The target is the VapC45 PIN like domain-containing protein from Actinomycetes.

Target sequence: MRLLLDEDVPMQFVEPIRRLLPGHDVSHVVDLGWKSKKDVHLLRDARQRGFDAILTNDSSQLSSPDECRAIRDSGLHHIRYRQSTKRGLDGLAYALAGVVAAIRPIVEELALEPEQRLVLVREIAVSTRHEVTNPRTDPPAYWPRAQQKRRPRSNK

Starting nanobody, numbered sequentially along the chain: QVQLVESGGGLVQAGGSLRLSCAASGFTSSRYVMHWYRQAPGKEREWVAAIYSKGDPTHYADSVKGRFTISRDNAKNTVYLQMNSLKPEDTAVYYCNVIAKQGDEPVRSYWGQGTQVTVSA

Modelled complex:
């Protein structure tokens, strides 16, 4: 599948996505010299170049009737991800994690699909993702018992 | 193990016709898409046409619509590109591409070696 990353997709997304999609083509509009193309012209040129799908971070495109018509008429699979509510590198990390987790299953479904599809990638929800322990004073439950049982550890 | 062999290229005068063939071997999937691409000297590779195995829908670049027809023969495992009303601008090496899943492997892209089409004025 030939996947185009829209201008509003961070360039930092290109290599992680490309490495997850061996045998597929991943391009960014900036690398094609297509920065600042109007959405209607971009979608048409992308299809004529043989792109199968576009990835974008702007769900507001689907609220404009003119943009929705341009997307439909392009015949491109349209993959969008929600802008993270987090700022800076945290926002980038959450958005990238969501796309990275979803992109292989999406491509497996779309690469052989002749009919246009719209895809929404939801932001990854995170409550607690890691545990911090001390190997000497507060080791994790999986730590070998022979190294844990010299004295009781109830500190903290 | 997947092999694609293009044939049917050659020299033709403007307004003439050619039929390209792409024979696939080592291919076991019933779900695939086959493409034709072309590349003129000093230019980027350009998509020309596609045919999907699911329902046989076809797609064409605007530059070839109405002149080119992609089709397939399931019995021969072969895809064709009928090129009519050829123009000097159609001069290129034409490549066959298949996108398919082999067994439990991820979807992959396979390419042939290409066949030369030359259209003289």
């Amino acid at each position: 599948m030939r996947l185009l990353l829209d201008e509003d997709v961070p360039m930092q997304f290109v290599e992680p996505i490309r490495r997850l999609l061996p045998g597929h083509d991943v391009s960014h509009v900036v690398d094609l010299g297509w920065k600042s193309k109007k959405d209607v012209h971009l979608l048409r040129d992308a299809r004529q170049r043989g792109f199968d799908a576009i990835l974008t971070n702007d769900s507001s495109q689907l609220s404009s009737p003119d943009e929705c018509r341009a997307i439909r008429d392009s015949g491109l699979h349209h993959i969008r991800y929600r802008q993270s509510t987090k700022r800076g590198l945290d926002g980038l990390a959450y958005a990238l994690a969501g796309v990275v987790a979803a992109i292989r299953p999406i491509v497996e479904e779309l690469a052989l699909e002749p009919e246009q599809r719209l895809v929404l990638v939801r932001e990854i929800a995170v409550s607690t993702r890691h545990e911090v322990t001390n190997p000497r004073t507060d080791p994790p439950a999986y730590w070998p018992r022979a190294q844990q049982k010299r004295r009781p550890r109830s500190n903290k | 193990q997947v092999q694609l062999v293009e044939s049917g290229g050659g020299l033709v005068q403007a307004g003439g016709s050619l039929r390209l063939s792409c024979a696939a071997s080592g291919f076991t999937s019933s779900r695939y898409v086959m493409h034709w691409y072309r590349q003129a000297p000093g230019k980027e590779r350009e998509w020309v046409a596609a045919i999907y195995s699911k329902g046989d829908p076809t797609h064409y670049a605007d530059s070839v619509k109405g002149r080119f027809t992609i089709s397939r023969d399931n019995a021969k495992n072969t895809v064709y590109l009928q090129m009519n009303s050829l123009k000097p601008e159609d001069t290129a090496v034409y490549y066959c591409n298949v996108i398919a899943k082999q067994g439990d492997e991820p979807v992959r892209s396979y390419w042939g070696q290409g066949t030369q089409v030359t259209v003289s004025a």

All structures and binding outcomes here are computed predictions, not experimental measurements.

Q: How does Y52E/K54L/S109I, in the binder's CDR2 and CDR3, compare with the starting design?

A: Predicted affinity falls. Originally, Y52 lies against the target's L112, E113 and P114, K54 forms a salt bridge with E113, and S109 shares a backbone hydrogen bond with the target's G23. The variant cannot be placed reliably. Removing a positive charge and adding a negative one near E113 may hurt, but the edits are not separated.

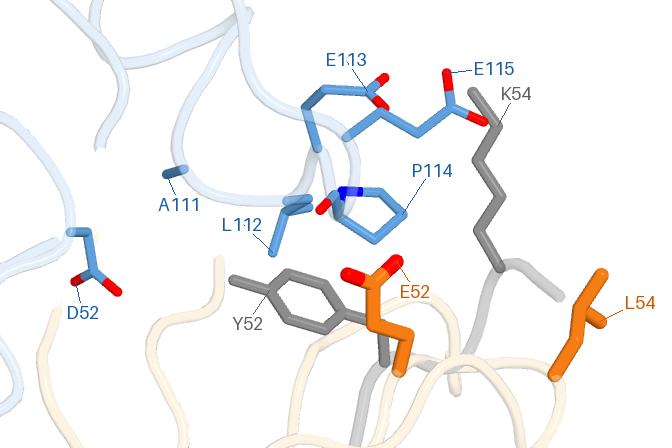
Y52E/K54L is overlaid on the earlier pose near target L112, E113 and P114, with old side chains gray, new ones orange and target residues blue. These views use one predicted model apiece and draw its polar contacts as dashes; the text goes by what most predictions agree on, which may be fewer bonds.

Q: What does K54H/P57S/V107A do to the starting design?

A: It ranks lower, and its pose is uncertain. Mostly uncharged histidine is a poor substitute for lysine opposite the target's E113. Serine replaces a proline that touched the target's P114, and alanine shortens a valine that met its H24 and E108. Any of these could contribute.

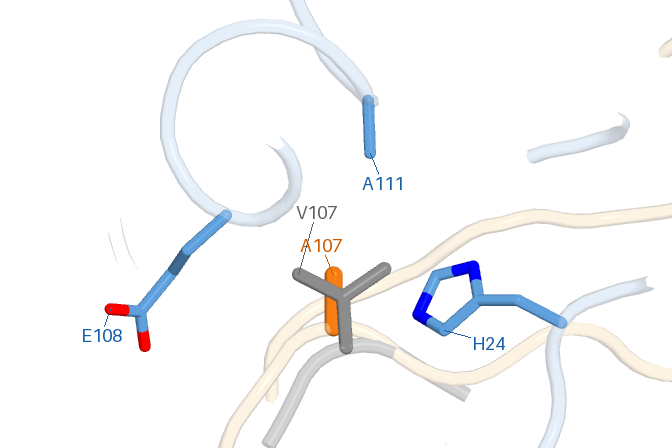
V107A is shown with target H24, E108 and A111.

Q: What about P57A alone, in CDR2?

A: The edit is predicted to improve binding and becomes the running best. Alanine rests against the target's P114 just as proline did, so the contacts do not explain the gain. Releasing proline's backbone constraint may let the loop settle better.

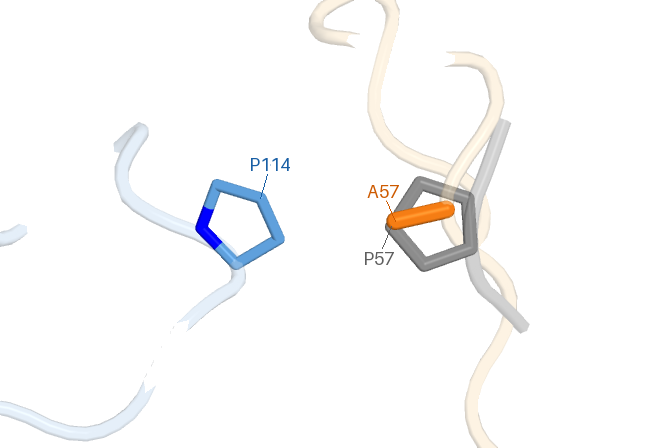
P57A is shown with target P114.

Q: With A57 in place, what follows from I99Y in CDR3?

A: Predicted affinity rises, and Y99 joins the running best. Isoleucine touched the target's L112, whereas tyrosine lies against its M1. The binder's framework W47 also gains a backbone hydrogen bond with the target's Q48. An aromatic ring plausibly suits methionine's flexible, nonpolar side chain.

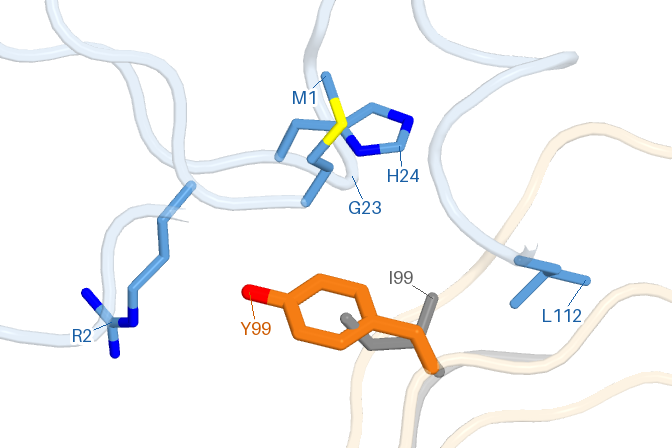
I99Y is shown with target M1, R2, G23, H24 and L112.

Q: How does V107I in CDR3 compare with the running best, P57A/I99Y?

A: Predicted affinity is about unchanged, and the edit is not kept. Both residues touch the target's H24, E108 and L112 and make a backbone hydrogen bond to E108, though isoleucine loses valine's contact with A111. The site seems to accept either branched nonpolar side chain.

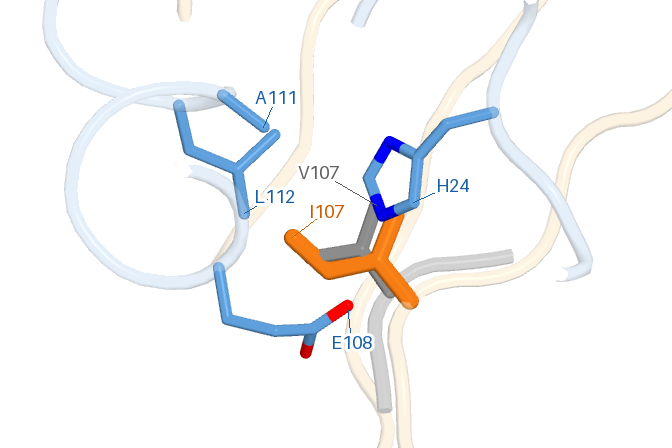
V107I is shown with target H24, E108, A111 and L112.

Q: What is the effect of Y32I in CDR1?

A: The result is a large predicted loss, with no dependable pose. Tyrosine only grazes the target's L112, too little to explain this. It may instead support the binder's own loops.

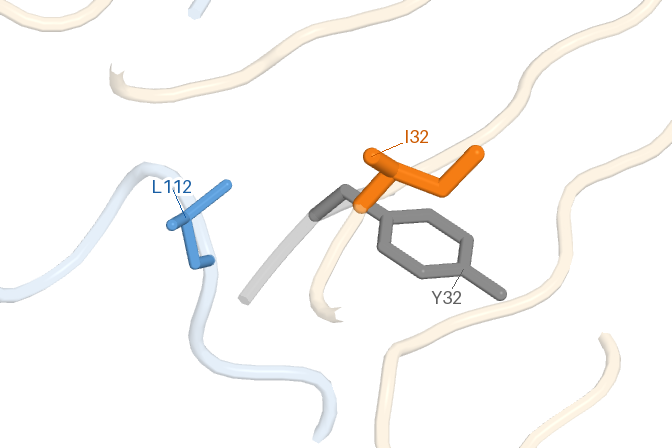
Y32I is overlaid on the earlier pose beside target L112.

Q: How does H35S in CDR1 fare?

A: It ranks lower. Histidine brushes the target's D52, while the shorter serine makes no lasting target contact. Elsewhere, the binder's P106 loses the target's R104, although R31 and Y99 gain hydrogen bonds to the target backbone at L112 and M1, respectively. These mixed changes give no clear cause, but show that added hydrogen bonds need not mean a better design.

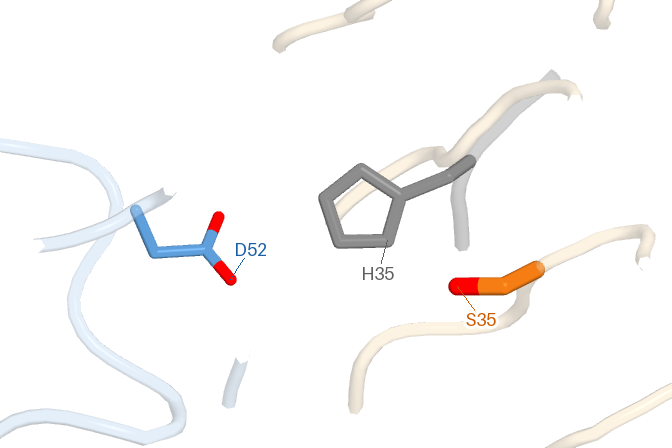
H35S is shown with target D52.

Q: What happens with R31F/Y32W/V107K, spanning CDR1 and CDR3?

A: Predicted affinity falls sharply, and the binder's position becomes uncertain. R31 and Y32 only skimmed the target's L112, while V107 nestled among its H24, E108, A111 and L112. Lysine might pair with E108, but its long, charged chain may fit poorly there. Losing Y32 is also suspect.

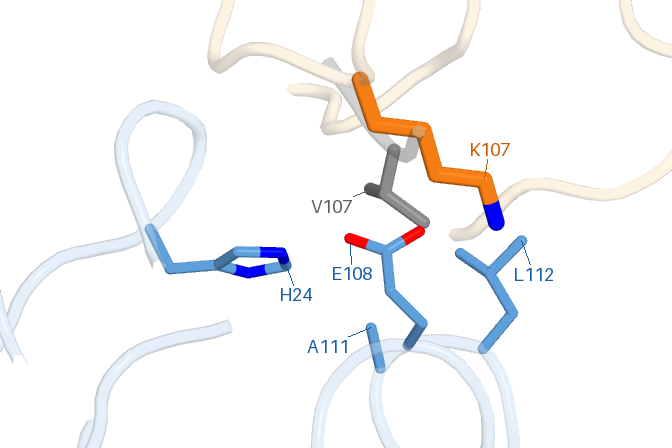
V107K is overlaid on the earlier pose among target H24, E108, A111 and L112.

Q: What does the CDR3 charge reversal E105R do?

A: It is predicted to impair binding severely, and no reliable pose emerges. Glutamate has only a marginal contact with the target's E108, so a positive charge might look attractive. However, the target's R104 is also nearby and could repel arginine. The contacts alone do not settle the cause.

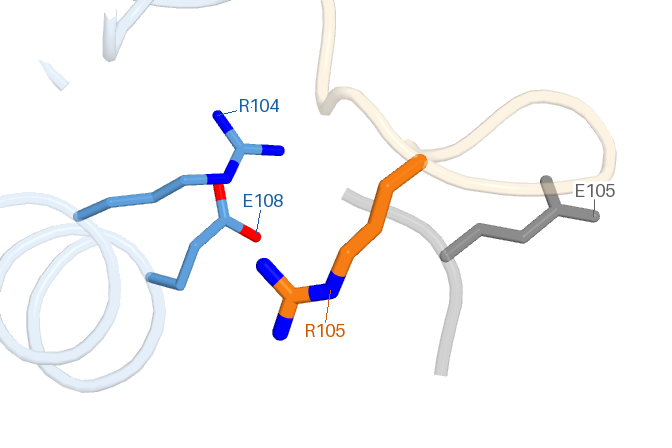
E105R is overlaid on the earlier pose near target R104 and E108.

Q: Where does Y32L/V33T/V107I rank?

A: It ranks far lower, without a trustworthy pose. V107I was neutral alone, which points toward the CDR1 edits. Leucine removes the ring at 32, and threonine puts a hydroxyl where V33 offered a nonpolar surface to the target's L112.

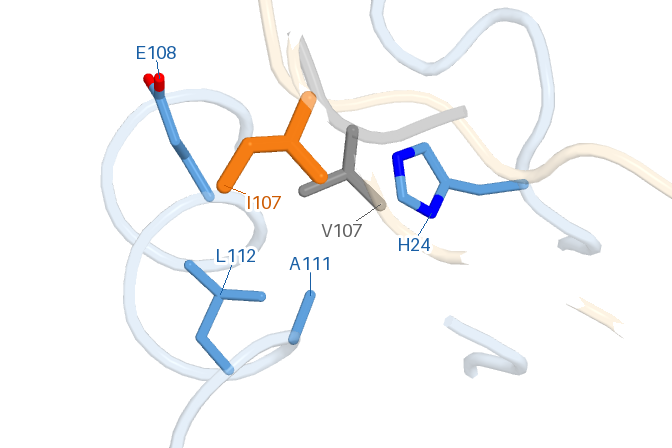
V107I is shown with target H24, E108, A111 and L112.

Q: How does Y32L/V33F/H35N, entirely within CDR1, perform?

A: This design brings a large predicted loss and cannot be placed with confidence. Phenylalanine may crowd the target's L112, where valine fitted, and asparagine replaces the histidine near its D52. Other single edits at 32 and 35 have already ranked lower, so F33 cannot be singled out.

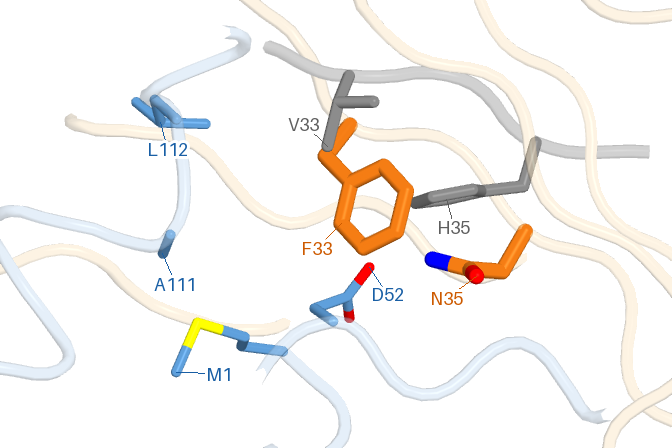
V33F/H35N is shown with target M1, D52, A111 and L112.

Q: What comes of Y52L alone, in CDR2?

A: Predicted affinity drops steeply, and the pose is unresolved. Tyrosine spans the target's L112, E113 and P114. Leucine remains nonpolar but lacks both the flat ring and the hydroxyl, suggesting that hydrophobicity alone is not enough on this loop.

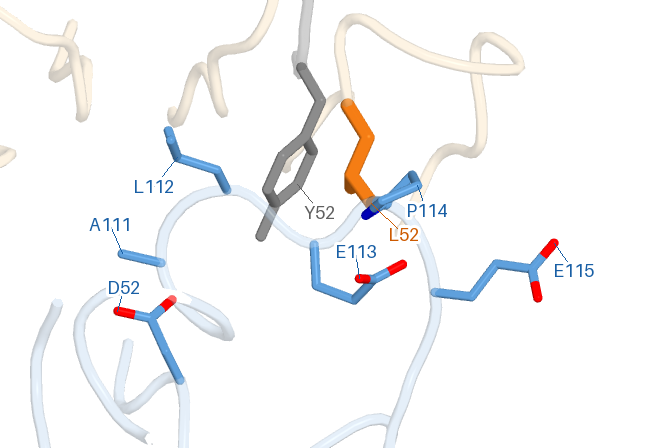
Y52L is shown with target L112, E113, P114 and neighboring residues.

Q: What is the outcome of Y32S/Y52F/S109F, one edit in each CDR?

A: The design ranks much lower, with no credible pose. Phenylalanine preserves the ring that faced the target's L112 to P114. But Y32 is lost too, and a bulky group replaces S109, which lightly touched the target's G23. Whether Y52 needs its hydroxyl therefore remains open.

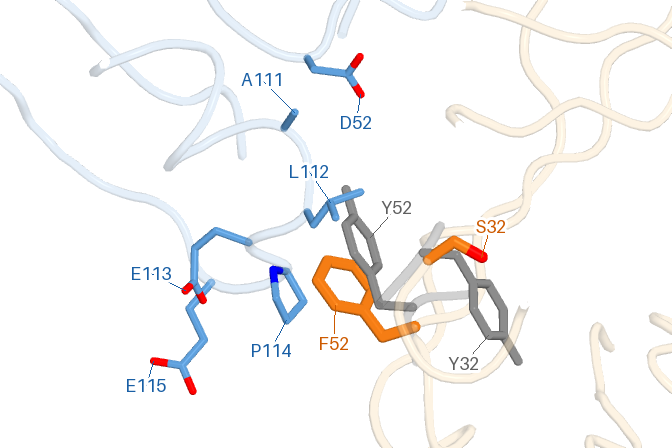
Y52F/Y32S is overlaid on the earlier pose near target L112, E113 and P114.

Q: What does Y32D do by itself?

A: It is predicted to impair binding greatly. Aspartate grazes the target's L112 as tyrosine did, but the binder's K54 loses its salt bridge with E113 and W47 its hydrogen bond with Q48. In partial return, the binder's R31 bonds to the L112 backbone, and its R45 no longer sits close to the target's like-charged R2. Such scattered changes fit the idea that Y32 helps position the binding surface.

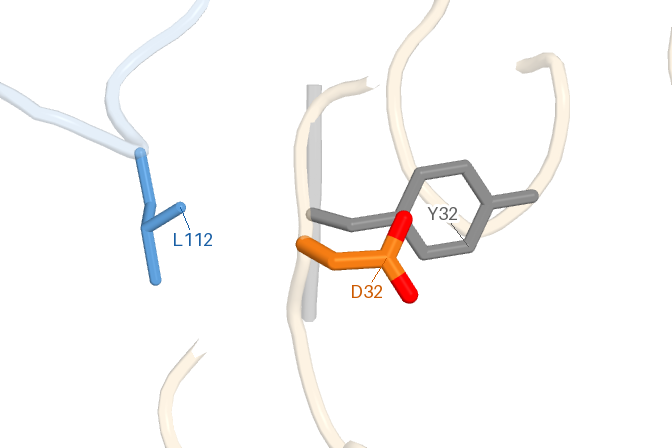
Y32D is shown with target L112.

Q: How does S109H in CDR3 compare with the running best?

A: Predicted affinity falls a long way, and the pose is no longer dependable. Serine sits lightly against the target's G23. Glycine allows close approach to the backbone, which may leave too little room for a histidine ring.

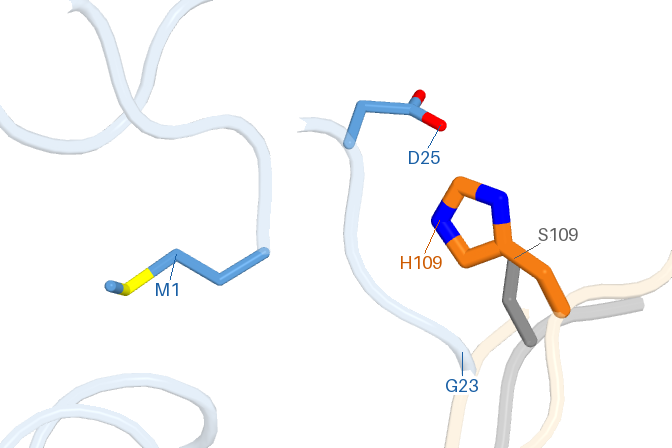
S109H is shown with target M1, G23 and D25.

Q: What results from N97K/A100V/V107I, all in CDR3?

A: There is a predicted gain, and all three edits enter the running best. N97 had no stable target contact, whereas K97 forms a salt bridge with the target's D25. Position 100 makes no lasting contact before or after, and I107 keeps the target's H24, E108 and L112 but not A111. The binder's S109 gains a hydrogen bond to the G23 backbone, while W47 loses its bond with Q48. Since V107I was neutral alone, the new charge pair is a plausible cause, though K97 is not isolated from V100.

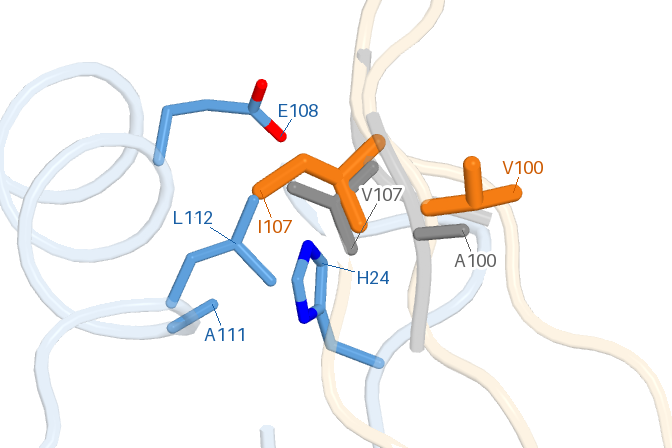
V107I/A100V is shown with target H24, E108, A111 and L112.

Q: On this running best, what does Y52L/P106I/I107D do?

A: It ranks far lower and has no reliable pose. Y52L was already costly alone. In addition, isoleucine replaces the proline resting on the target's R104, and aspartate brings a negative charge beside its E108, where I107 made nonpolar contacts. Their separate effects are unknown.

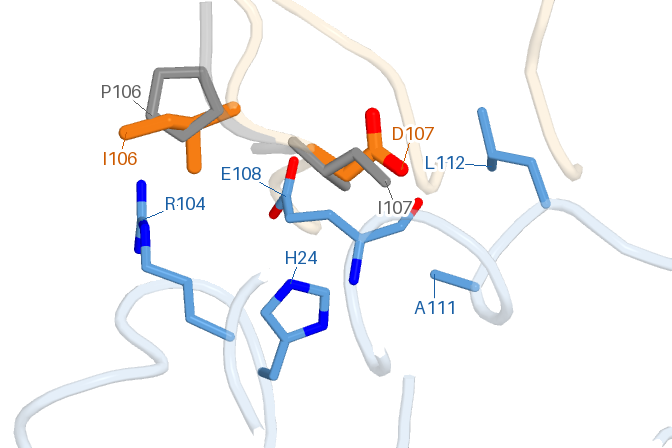
I107D/P106I is overlaid on the earlier pose near target H24, R104, E108 and L112.

Q: What is the effect of S109T in CDR3?

A: It is predicted to impair binding. Serine hydrogen-bonds to the backbone of the target's G23, while threonine merely touches that residue, though the binder's Y99 gains contact with the target's H24. The extra methyl may keep the hydroxyl from lining up, consistent with the lower ranks of every design with a larger residue here.

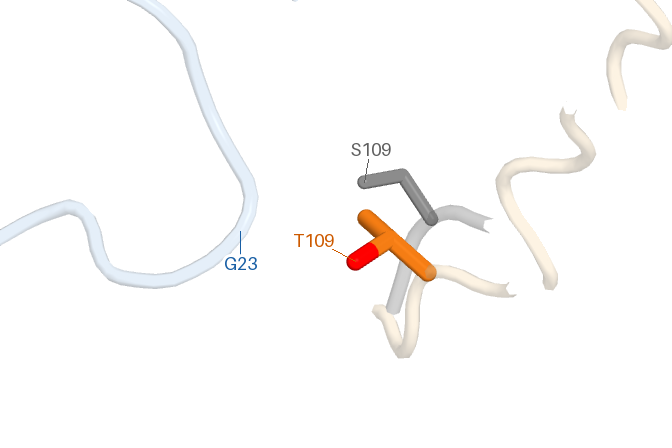
S109T is shown with target G23.

The best design overall carries P57A/N97K/I99Y/A100V/V107I. It ranks far higher than the start, and its predicted interface is moderately confident.

Final sequence: QVQLVESGGGLVQAGGSLRLSCAASGFTSSRYVMHWYRQAPGKEREWVAAIYSKGDATHYADSVKGRFTISRDNAKNTVYLQMNSLKPEDTAVYYCKVYVKQGDEPIRSYWGQGTQVTVSA

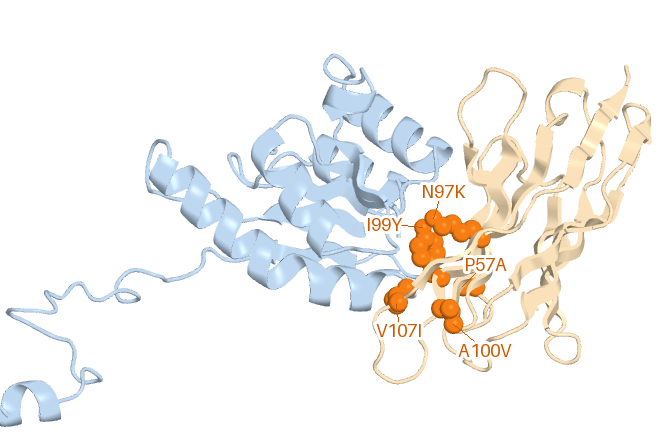
The final complex shows the target in pale blue, the binder in pale orange and the side chains that differ from the start as orange spheres.

The predictions favor a binder that covers the target's L112 to P114 loop with tyrosine at 52, flanked by nonpolar V33 and small A57, with H59 hydrogen-bonding to the target's R47 and P114 backbone. In CDR3, they favor tyrosine at 99 against the target's M1, valine or isoleucine at 107 among its H24, E108 and L112, and a small serine at 109 beside its G23. Binder lysines at 54, 97 and 101 pair with the target's E113, D25 and E108, although none is tested alone. Framework Y37, E44 and W47 extend the interface over the target's R2, R49 and G50.

The predictions argue against leucine at 52, anything larger than serine at 109, arginine at 105 and serine at 35, and less directly against a charge at 107. They also favor leaving Y32 intact, since every design replacing it ranks far lower despite its faint contact with the target.